# Refining a minibinder against a HEAT repeat protein

A tryptophan in a loop is the landmark of this binding site, set among arginines, prolines and histidines. It belongs to the target, a HEAT repeat domain-containing protein from Actinomycetes, whose sequence here may represent only one domain. All structures and binding effects described below are computed rather than measured.

Target sequence: MTRPAPGIECPAVHSPDAETPADIVDVPDAPGLWRLLVTDTWSRETAPTIAIEVFRRLHDAGQPDPYDSALLLCTDWRWQRTSARVLAGIIDTGILDQTDLDRLAEEWLCSDKVTYRHPLGWIGSTFTEFDLGPPGSRRAPRPRTVHLDPNTPATAERHIWPPLRKWAAQHLLTRNRATPADVLGRARALPAHDGAAVVTGAVHAADQLHPEQARTVVDAALSWGHKAPRKAALEHLTARGEHDRVLAIAANDSDASIRAWGRKQSTDAIQSSLFD

Starting minibinder, 94 residues: MTEEELNELMAEIEKGFSDVSYMTYEAEEDRKFAGEDDEETTKEYFALDALEDKIFKLMTEYYNSDDFEEKEKLAKEIYEKIMKFKEKYKYHFE

This is the structural model for those sequences.
Amino acid sequence: MTRPAPGIECPAVHSPDAETPADIVDVPDAPGLWRLLVTDTWSRETAPTIAIEVFRRLHDAGQPDPYDSALLLCTDWRWQRTSARVLAGIIDTGILDQTDLDRLAEEWLCSDKVTYRHPLGWIGSTFTEFDLGPPGSRRAPRPRTVHLDPNTPATAERHIWPPLRKWAAQHLLTRNRATPADVLGRARALPAHDGAAVVTGAVHAADQLHPEQARTVVDAALSWGHKAPRKAALEHLTARGEHDRVLAIAANDSDASIRAWGRKQSTDAIQSSLFD
Amino acid sequence: MTEEELNELMAEIEKGFSDVSYMTYEAEEDRKFAGEDDEETTKEYFALDALEDKIFKLMTEYYNSDDFEEKEKLAKEIYEKIMKFKEKYKYHFE
Repeated sequence: MTRPAPGIECPAVHSPDAETPADIVDVPDAPGLWRLLVTDTWSRETAPTIAIEVFRRLHDAGQPDPYDSALLLCTDWRWQRTSARVLAGIIDTGILDQTDLDRLAEEWLCSDKVTYRHPLGWIGSTFTEFDLGPPGSRRAPRPRTVHLDPNTPATAERHIWPPLRKWAAQHLLTRNRATPADVLGRARALPAHDGAAVVTGAVHAADQLHPEQARTVVDAALSWGHKAPRKAALEHLTARGEHDRVLAIAANDSDASIRAWGRKQSTDAIQSSLFD
Repeated sequence: MTEEELNELMAEIEKGFSDVSYMTYEAEEDRKFAGEDDEETTKEYFALDALEDKIFKLMTEYYNSDDFEEKEKLAKEIYEKIMKFKEKYKYHFE
């Protein structure tokens, strides 16, 4: 089915007052709703709600493939940092079946299209969990897992976008599809930014590795040239209570943000010890 | 320039805008890590966020315009901002 054209004009109906869900209910068709999406004067917080309503109205109008509509809406340049919210809302409509969900995940993880560069919220949210009620009272959310081709993590590890390489490395390790030595070896052969993402993903897998393998990964990350693996390793060690080691390493790191983080950790440790 | 050339330029601009958005995300994560009171990471994040916001607004004006000459002017302005960004951050992509 035809994709709504980018650059649909923002008529006067795009006033700040037109950003509410009630206002979008009165718009008669999907082209009108699409026009509401096209302006930054329109709240970025509200734009995902409008995208979800466009999806629903396209479906109600008999669009031939809800997968195509979902893909079009989720990859639009207007909400690249918030595309996970659009996808989560589209999934919550219940219109996409499990085959559609698996297909979206495969397309996103294997695509070389630039508009897929911000999947982190989507992948990290694992297709959304609901906070369904007050604390201590809830129905378990419906699981929203996907069934990936077994080779997808290996394909995503070679992805041109570092965040997907990070995800892939973590998955390969936690599923025993690669060893830490193999992952670290491949990371050393990559351009600095890509290799850093792979090692960061390995650190994120560390708690699910054999202790000796975890130590190997964390030690490699602590000495990595790029700051991102070093940050991940320091956070891992902090979570494990190795505070003296963390403070010493952070204080002497070449990166200003790591040194600043270390000073904050030192202040917090002093304050905590005064109460113990 | 021709309409086809303008469309090809806009495809490159959308790719460049995605790069700006990615760097803004990374800068935000760096700021959260260092602490929101850290001057260096806060300054970098706000600069990138402002650039992302400016490009988004210019692209919105581009897509809302019916005037080819106005579109051409907007596209060139956006492209210049993206090239300046790519030069500043060239070592992040190597």

That tryptophan is the target's W77, and the starting binder surrounds it with F17 from helix 1 and F56, M59 and Y63 from helix 2. Nearby, binder D49 and E52 pair with target R81. Helix 1 continues across the site, placing Y22 against target P163 and F33 beside target W261. Each trial mutates the best design so far, called the reference, and is compared with it.

## Trial 1: D19H

D19, on binder helix 1, forms a salt bridge with target R117. Against the reference, D19H is predicted to be equivalent.

The histidine finds no lasting partner, and the binder shifts on the target. The salt bridge seems to contribute little overall, perhaps because water solvates the separated charges about as well as they stabilize each other. D19 stays.

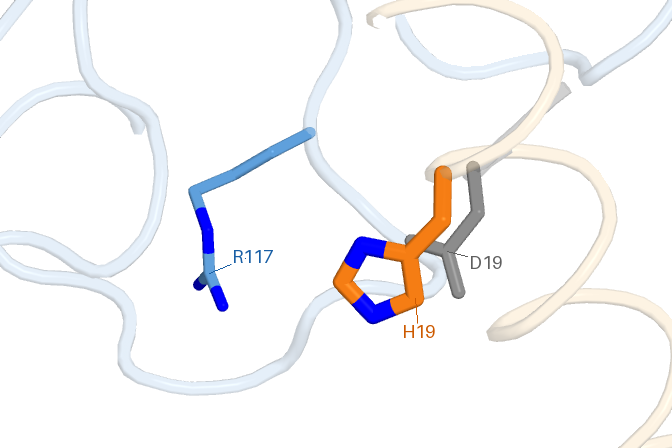
D19H is shown near target R117, with the old side chain in gray, the new one in orange and the target residue in blue. Here and below, any dashes link polar atoms that lie close in one sampled model; only those that persist from model to model count as bonds in the text.

## Trial 2: K15E

K15, one turn earlier on helix 1, rests against target V114. With K15E on the binder, modelled binding is flat relative to the reference.

Glutamate also lies against V114, and in the shifted pose binder S21 meets target Q80. Both lysine and glutamate can offer methylene groups to a valine, which may explain why reversing the charge matters so little. The mutation is not kept.

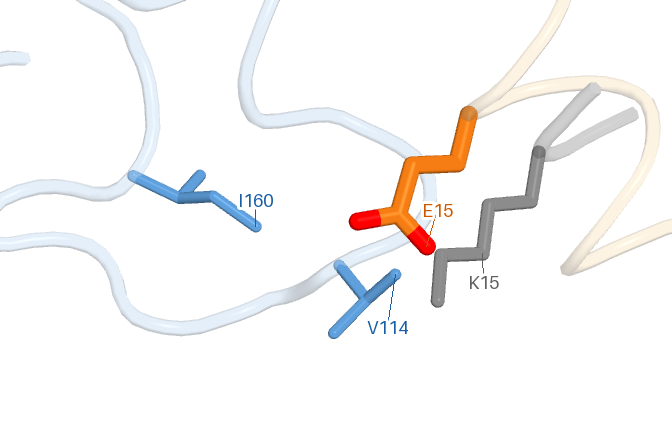
K15E is shown with target V114 and I160.

## Trial 3: F33R

F33, late in binder helix 1, nestles among target K231, E235, S257, I258 and W261. After F33R, the computed interface is plausibly less stable.

The variant has no reliable predicted placement, so its contacts cannot be described. The original ring probably suits the nonpolar surfaces of I258, W261 and the K231 stalk. Arginine is flexible and costly to bury, even with E235 nearby as a possible partner. F33 stays.

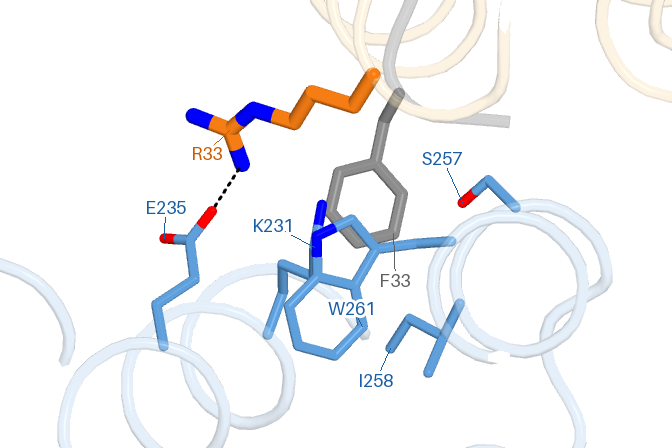
F33R is shown with target K231, E235, S257, I258 and W261.

## Trial 4: D38E/A47E

D38, in a binder loop, only grazes target A260 and R263, while A47 on helix 2 has no consistent contact. For variant D38E/A47E, predicted affinity increases relative to the reference.

E38 just brushes A260, and E47 still lacks a partner. The differences appear elsewhere as the pose moves: binder S18 meets target R117, binder H92 meets target H226, and the backbone of binder E94 hydrogen bonds to that of target A192. Binder K15 leaves target V114. The benefit may come from this reseating, but neither mutation can be credited alone. Both enter the new reference.

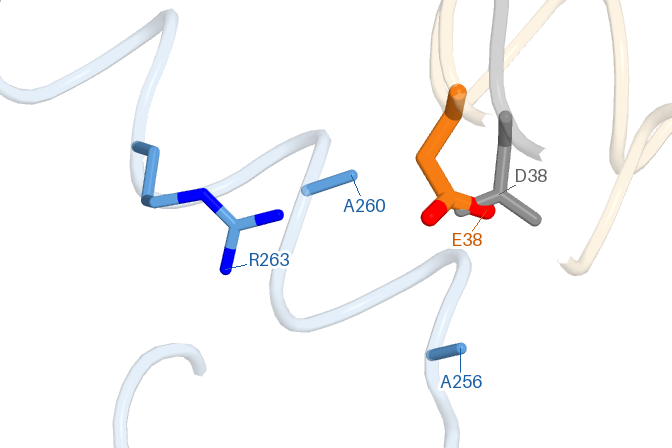
D38E is shown with target A256, A260 and R263.

## Trial 5: E52D/T60N

On binder helix 2, E52 lies against target R44 and R81 and forms salt bridges with both, while T60 skims target T39, D40 and W77. The sequence containing E52D/T60N is predicted to bind more loosely.

D52 retains the salt bridges but loses the packing, and N60 makes only glancing contact with target V38, W77 and R78. The binder moves, separating its S18, D49 and H92 from target R117, R44 and H226, respectively. Aspartate may be too short to pair with the arginines without disturbing other contacts, although T60N could also be responsible. Neither mutation is kept.

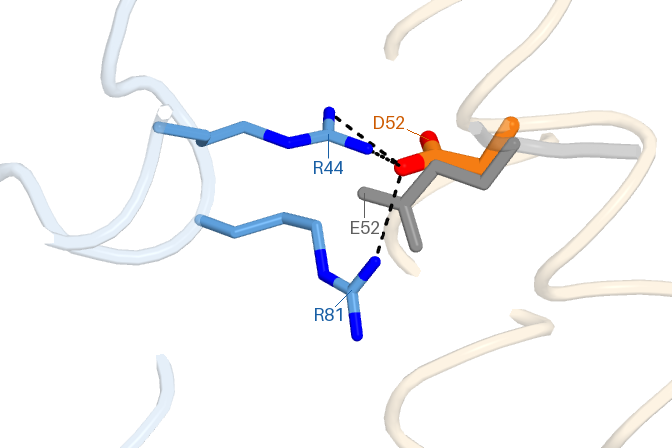
E52D is shown with target R44 and R81.

## Trial 6: F56E

F56, on binder helix 2, presses against target W77 and R78. Compared with the reference, F56E gives weaker predicted binding.

E56 forms a salt bridge with target R81 in an altered pose. Binder E26 and T41 gain contacts with target H226 and S257, but binder E52 loses its bridge to target R44, and binder H92 and E94 part from target H193 and A192. The new charge pair apparently cannot replace an aromatic ring lying against tryptophan and arginine. F56 stays.

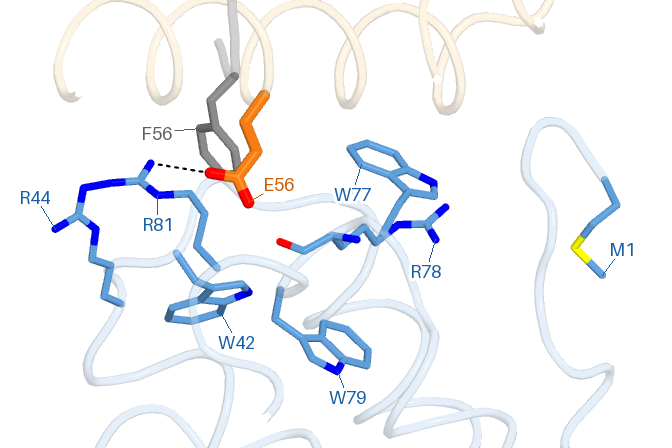
F56E is shown with target residues including R44, W77, R78 and R81.

## Trial 7: Y22H

Y22, midway along binder helix 1, fits against target W161, P162, P163 and H193. With Y22H on the binder, computed binding is sharply down from the reference.

Histidine still reaches W161 and P162, but not P163 or H193. The pose shifts, and the contacts that binder S18, H92 and E94 gained in trial 4 disappear. Prolines stack well against electron-rich aromatic faces, so the smaller, more polar imidazole probably covers too little of this patch to hold the binder in place. Y22 stays.

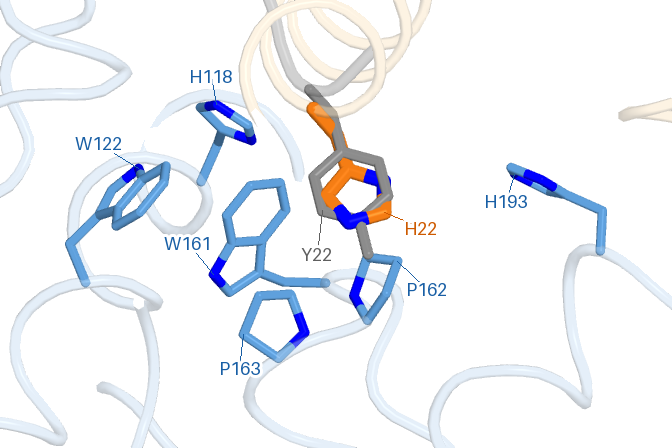
Y22H is shown with target residues including W161, P162, P163 and H193.

## Trial 8: S21Q

The neighboring binder residue, S21, lightly touches target Q80 and R81. The modelled interface after S21Q is plausibly less stable.

Glutamine settles against Q80, but binder F17 loses its own packing there, and binder E52 no longer lies against R81. In this pose, the longer side chain may displace useful contacts in order to make its own. The reference is unchanged.

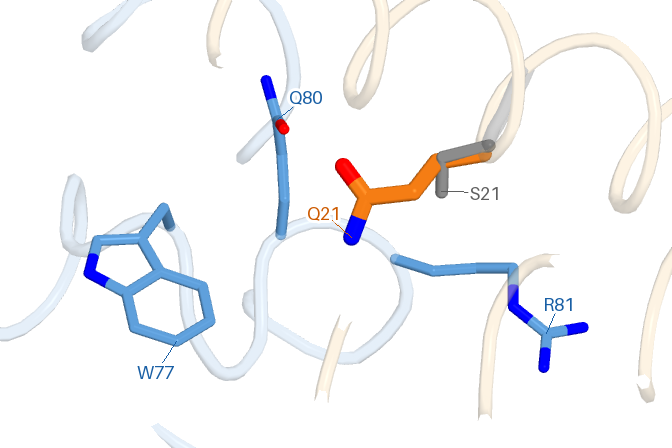
S21Q is shown with target W77, Q80 and R81.

## Trial 9: F56L

This trial returns to binder F56, the helix 2 ring beside target W77 and R78. For variant F56L, predicted affinity decreases relative to the reference.

Leucine touches the same partners, and binder T41 gains contact with target S257. However, binder H92 loses target H193 and H226, and binder E94 loses its backbone bond to target A192. Together with F56E, this suggests that the position benefits from a broad, flat ring and that hydrophobicity alone is insufficient. F56 is retained.

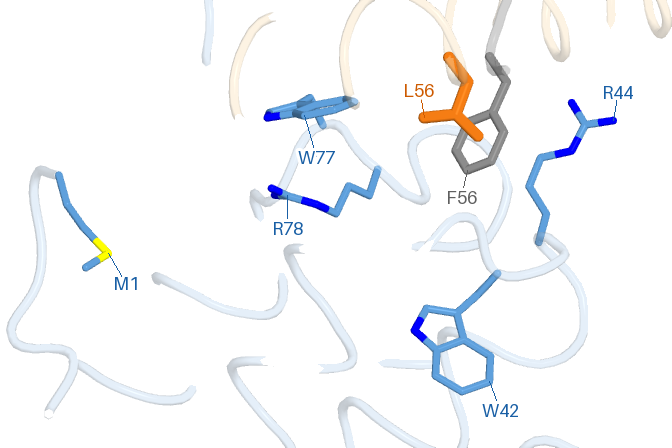
F56L is shown with target M1, W42, R44, W77 and R78.

## Trial 10: E61F/E94K

E61 on binder helix 2 has no regular partner, while the binder's last residue, E94, shares a backbone hydrogen bond with target A192. The sequence containing E61F/E94K is expected to bind more loosely.

F61 also finds no partner, and K94 merely grazes target P191. As the pose changes, binder T41 meets target S257, but binder E52 and H92 lose their packing against target R81 and H226. Losing the terminal hydrogen bond or reducing negative charge near a basic site could contribute, though the two mutations cannot be separated. Both are dropped.

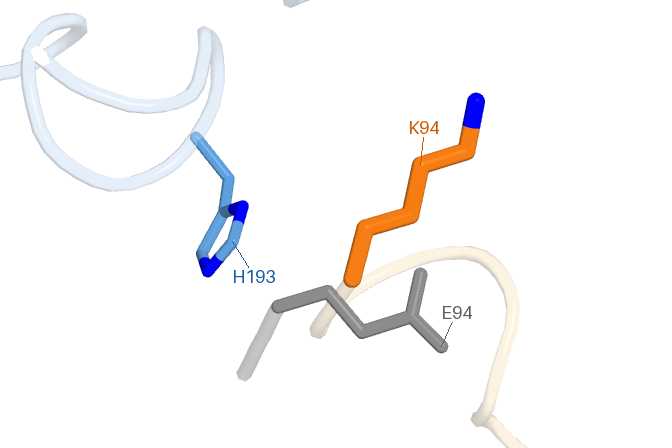
E94K is shown with target H193.

## Trial 11: F56E/E94F

Here the mutations replace the binder's ring against target W77 and R78, and its terminal residue bonded to target A192. Against the reference, F56E/E94F is predicted to be weaker.

E56 leans on target R81, while F94 only skims target P191 and H193. In the shifted pose, binder T41 gains target S257, binder E52 loses its bridge to target R44, and binder H92 leaves H193. F56E is already unfavorable alone, so this shows only that E94F does not rescue it. Neither is kept.

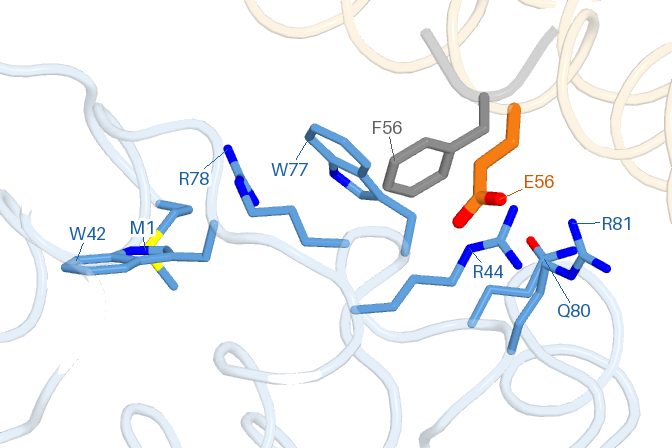
F56E is shown with target residues including W77, R78, Q80 and R81.

## Trial 12: Y91R

Y91, on binder helix 3, makes only faint contact with target A192. With Y91R on the binder, predicted binding is up relative to the reference.

Arginine forms a salt bridge with target D255, although it also approaches the positive target K227. The pose adjusts: binder Y25 meets target P163, binder E26 pairs with K227, and binder D30 comes near the similarly charged D255. Binder S18, E52 and H92 give up contacts with target R117, R44 and H193, respectively. The new bridges and packing seem to outweigh these losses and repulsions. Y91R joins the reference.

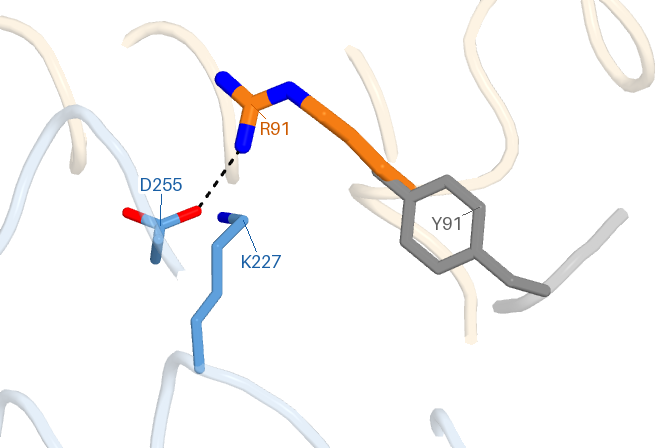
Y91R is shown with target K227 and D255, with the old binder laid onto the new pose.

## Trial 13: E26S

E26, on binder helix 1, now has a salt bridge to target K227. After E26S, the computed interface is plausibly more stable.

Serine keeps the same partner through a hydrogen bond, and the contacts alone do not explain the gain. One possibility is that, with binder D30 and target D255 already close together, a small neutral residue engages the lysine without crowding more negative charge into the area. E26S is carried forward.

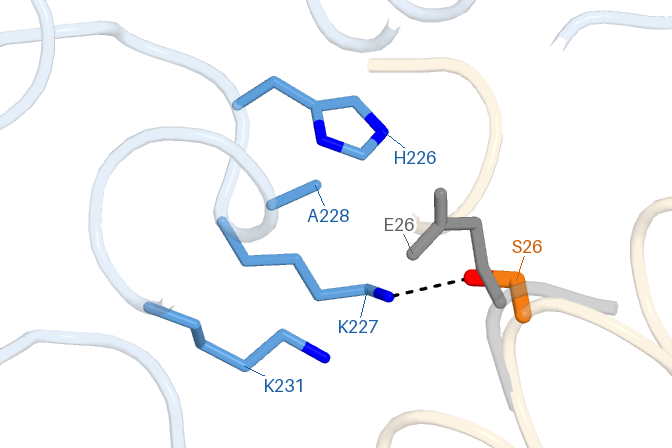
E26S is shown with target H226, K227, A228 and K231.

## Trial 14: E14F

E14, on binder helix 1, just reaches target V114. For variant E14F, predicted affinity falls far below that of the reference.

The new ring lies against target W77, but the binder moves. Its Y22 loses target H193, its S26 loses the hydrogen bond to target K227, and its R91 also draws away from that lysine. An attractive local contact may be pulling helix 1 out of a better overall alignment. E14 stays.

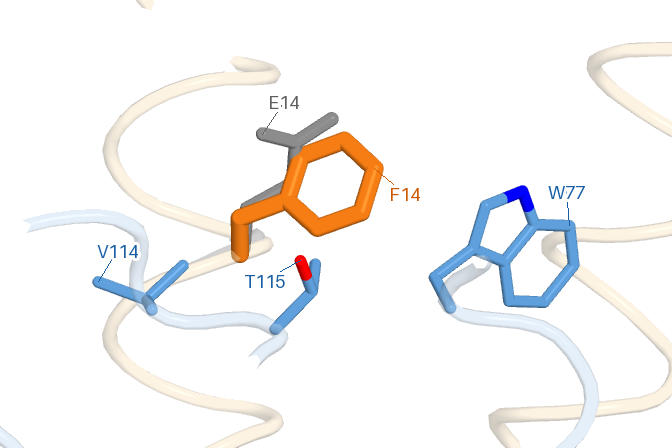
E14F is shown with target W77, V114 and T115.

## Trial 15: S21H

In the current reference, binder S21 rests against target R117 and hydrogen bonds to it. The sequence containing S21H is predicted to bind about as tightly as before.

Histidine exchanges R117 for contact with target W161, apparently an even trade. Larger side chains are therefore not always harmful here, and the contrast with S21Q may reflect either their shapes or the intervening change of pose. S21 is retained.

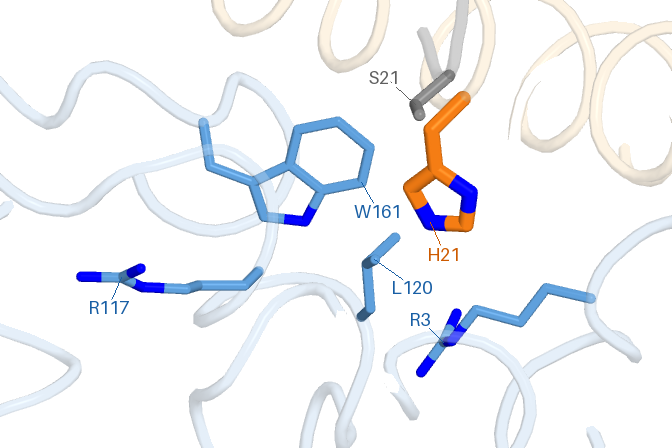
S21H is shown with target R3, R117, L120 and W161.

## Trial 16: D53E

D53, on binder helix 2, forms a salt bridge with target R44. Compared with the reference, D53E is equivalent in modelled binding.

Glutamate preserves the bridge and adds packing against the same arginine. Any benefit from the extra methylene may be offset by the cost of ordering a more flexible side chain. D53 stays.

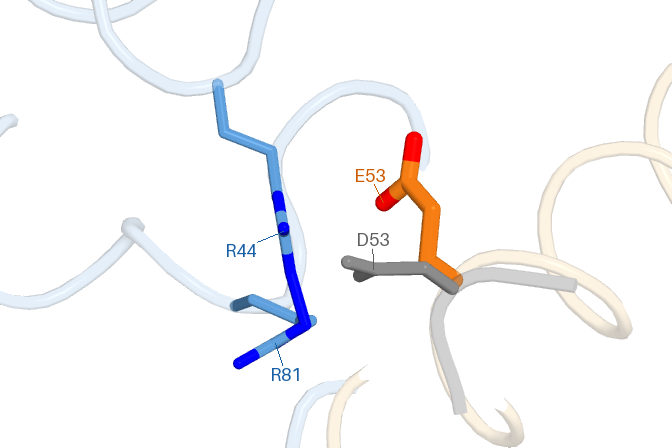
D53E is shown with target R44 and R81.

## The final design

The best design is the reference established in trial 13, carrying E26S/D38E/A47E/Y91R. Its predicted binding is far better than that of the starting design, and its interface is modelled with confidence.

Final sequence: MTEEELNELMAEIEKGFSDVSYMTYSAEEDRKFAGEDEEETTKEYFELDALEDKIFKLMTEYYNSDDFEEKEKLAKEIYEKIMKFKEKYKRHFE

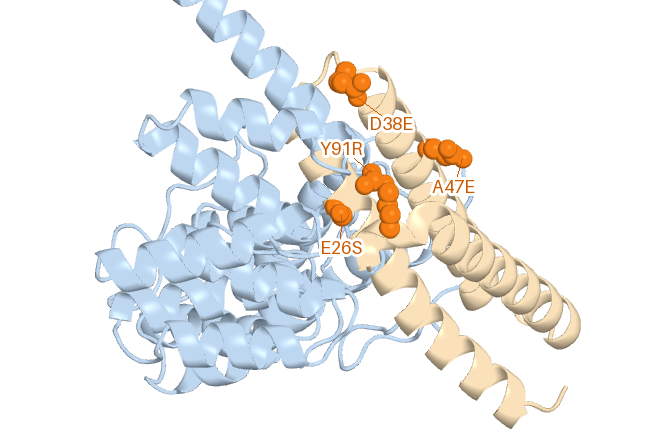
The final complex is shown with the target in pale blue, the binder in pale orange and the side chains that differ from the start as orange spheres.

## What this target wants from a binder

The predictions favor aromatic anchors spread across the site. Binder Y22 covers target W161, P162 and H193, binder F33 sits by target I258 and W261, and binder F56 lies against target W77 and R78. Every smaller or charged replacement tried at these positions lowers predicted binding. Binder Y25 and Y63 add further aromatic contacts, though neither is tested by mutation.

Around these anchors, the favored design matches the target's basic residues with acids: binder D30 faces target K227 and K231, while binder D49, E52 and D53 engage the patch formed by target R44, R81 and R117. Either acid serves at binder position 53, whereas glutamate is the safer choice at 52. The predictions also prefer serine at binder position 26 beside target K227, arginine at 91 opposite target D255, and glutamates at 38 and 47, which are supported only as a pair.

They argue against phenylalanine at binder position 14 and, in the pose tested, glutamine at 21. Each makes a new contact while established ones are lost, so a mutation is best judged by its predicted effect on the whole interface.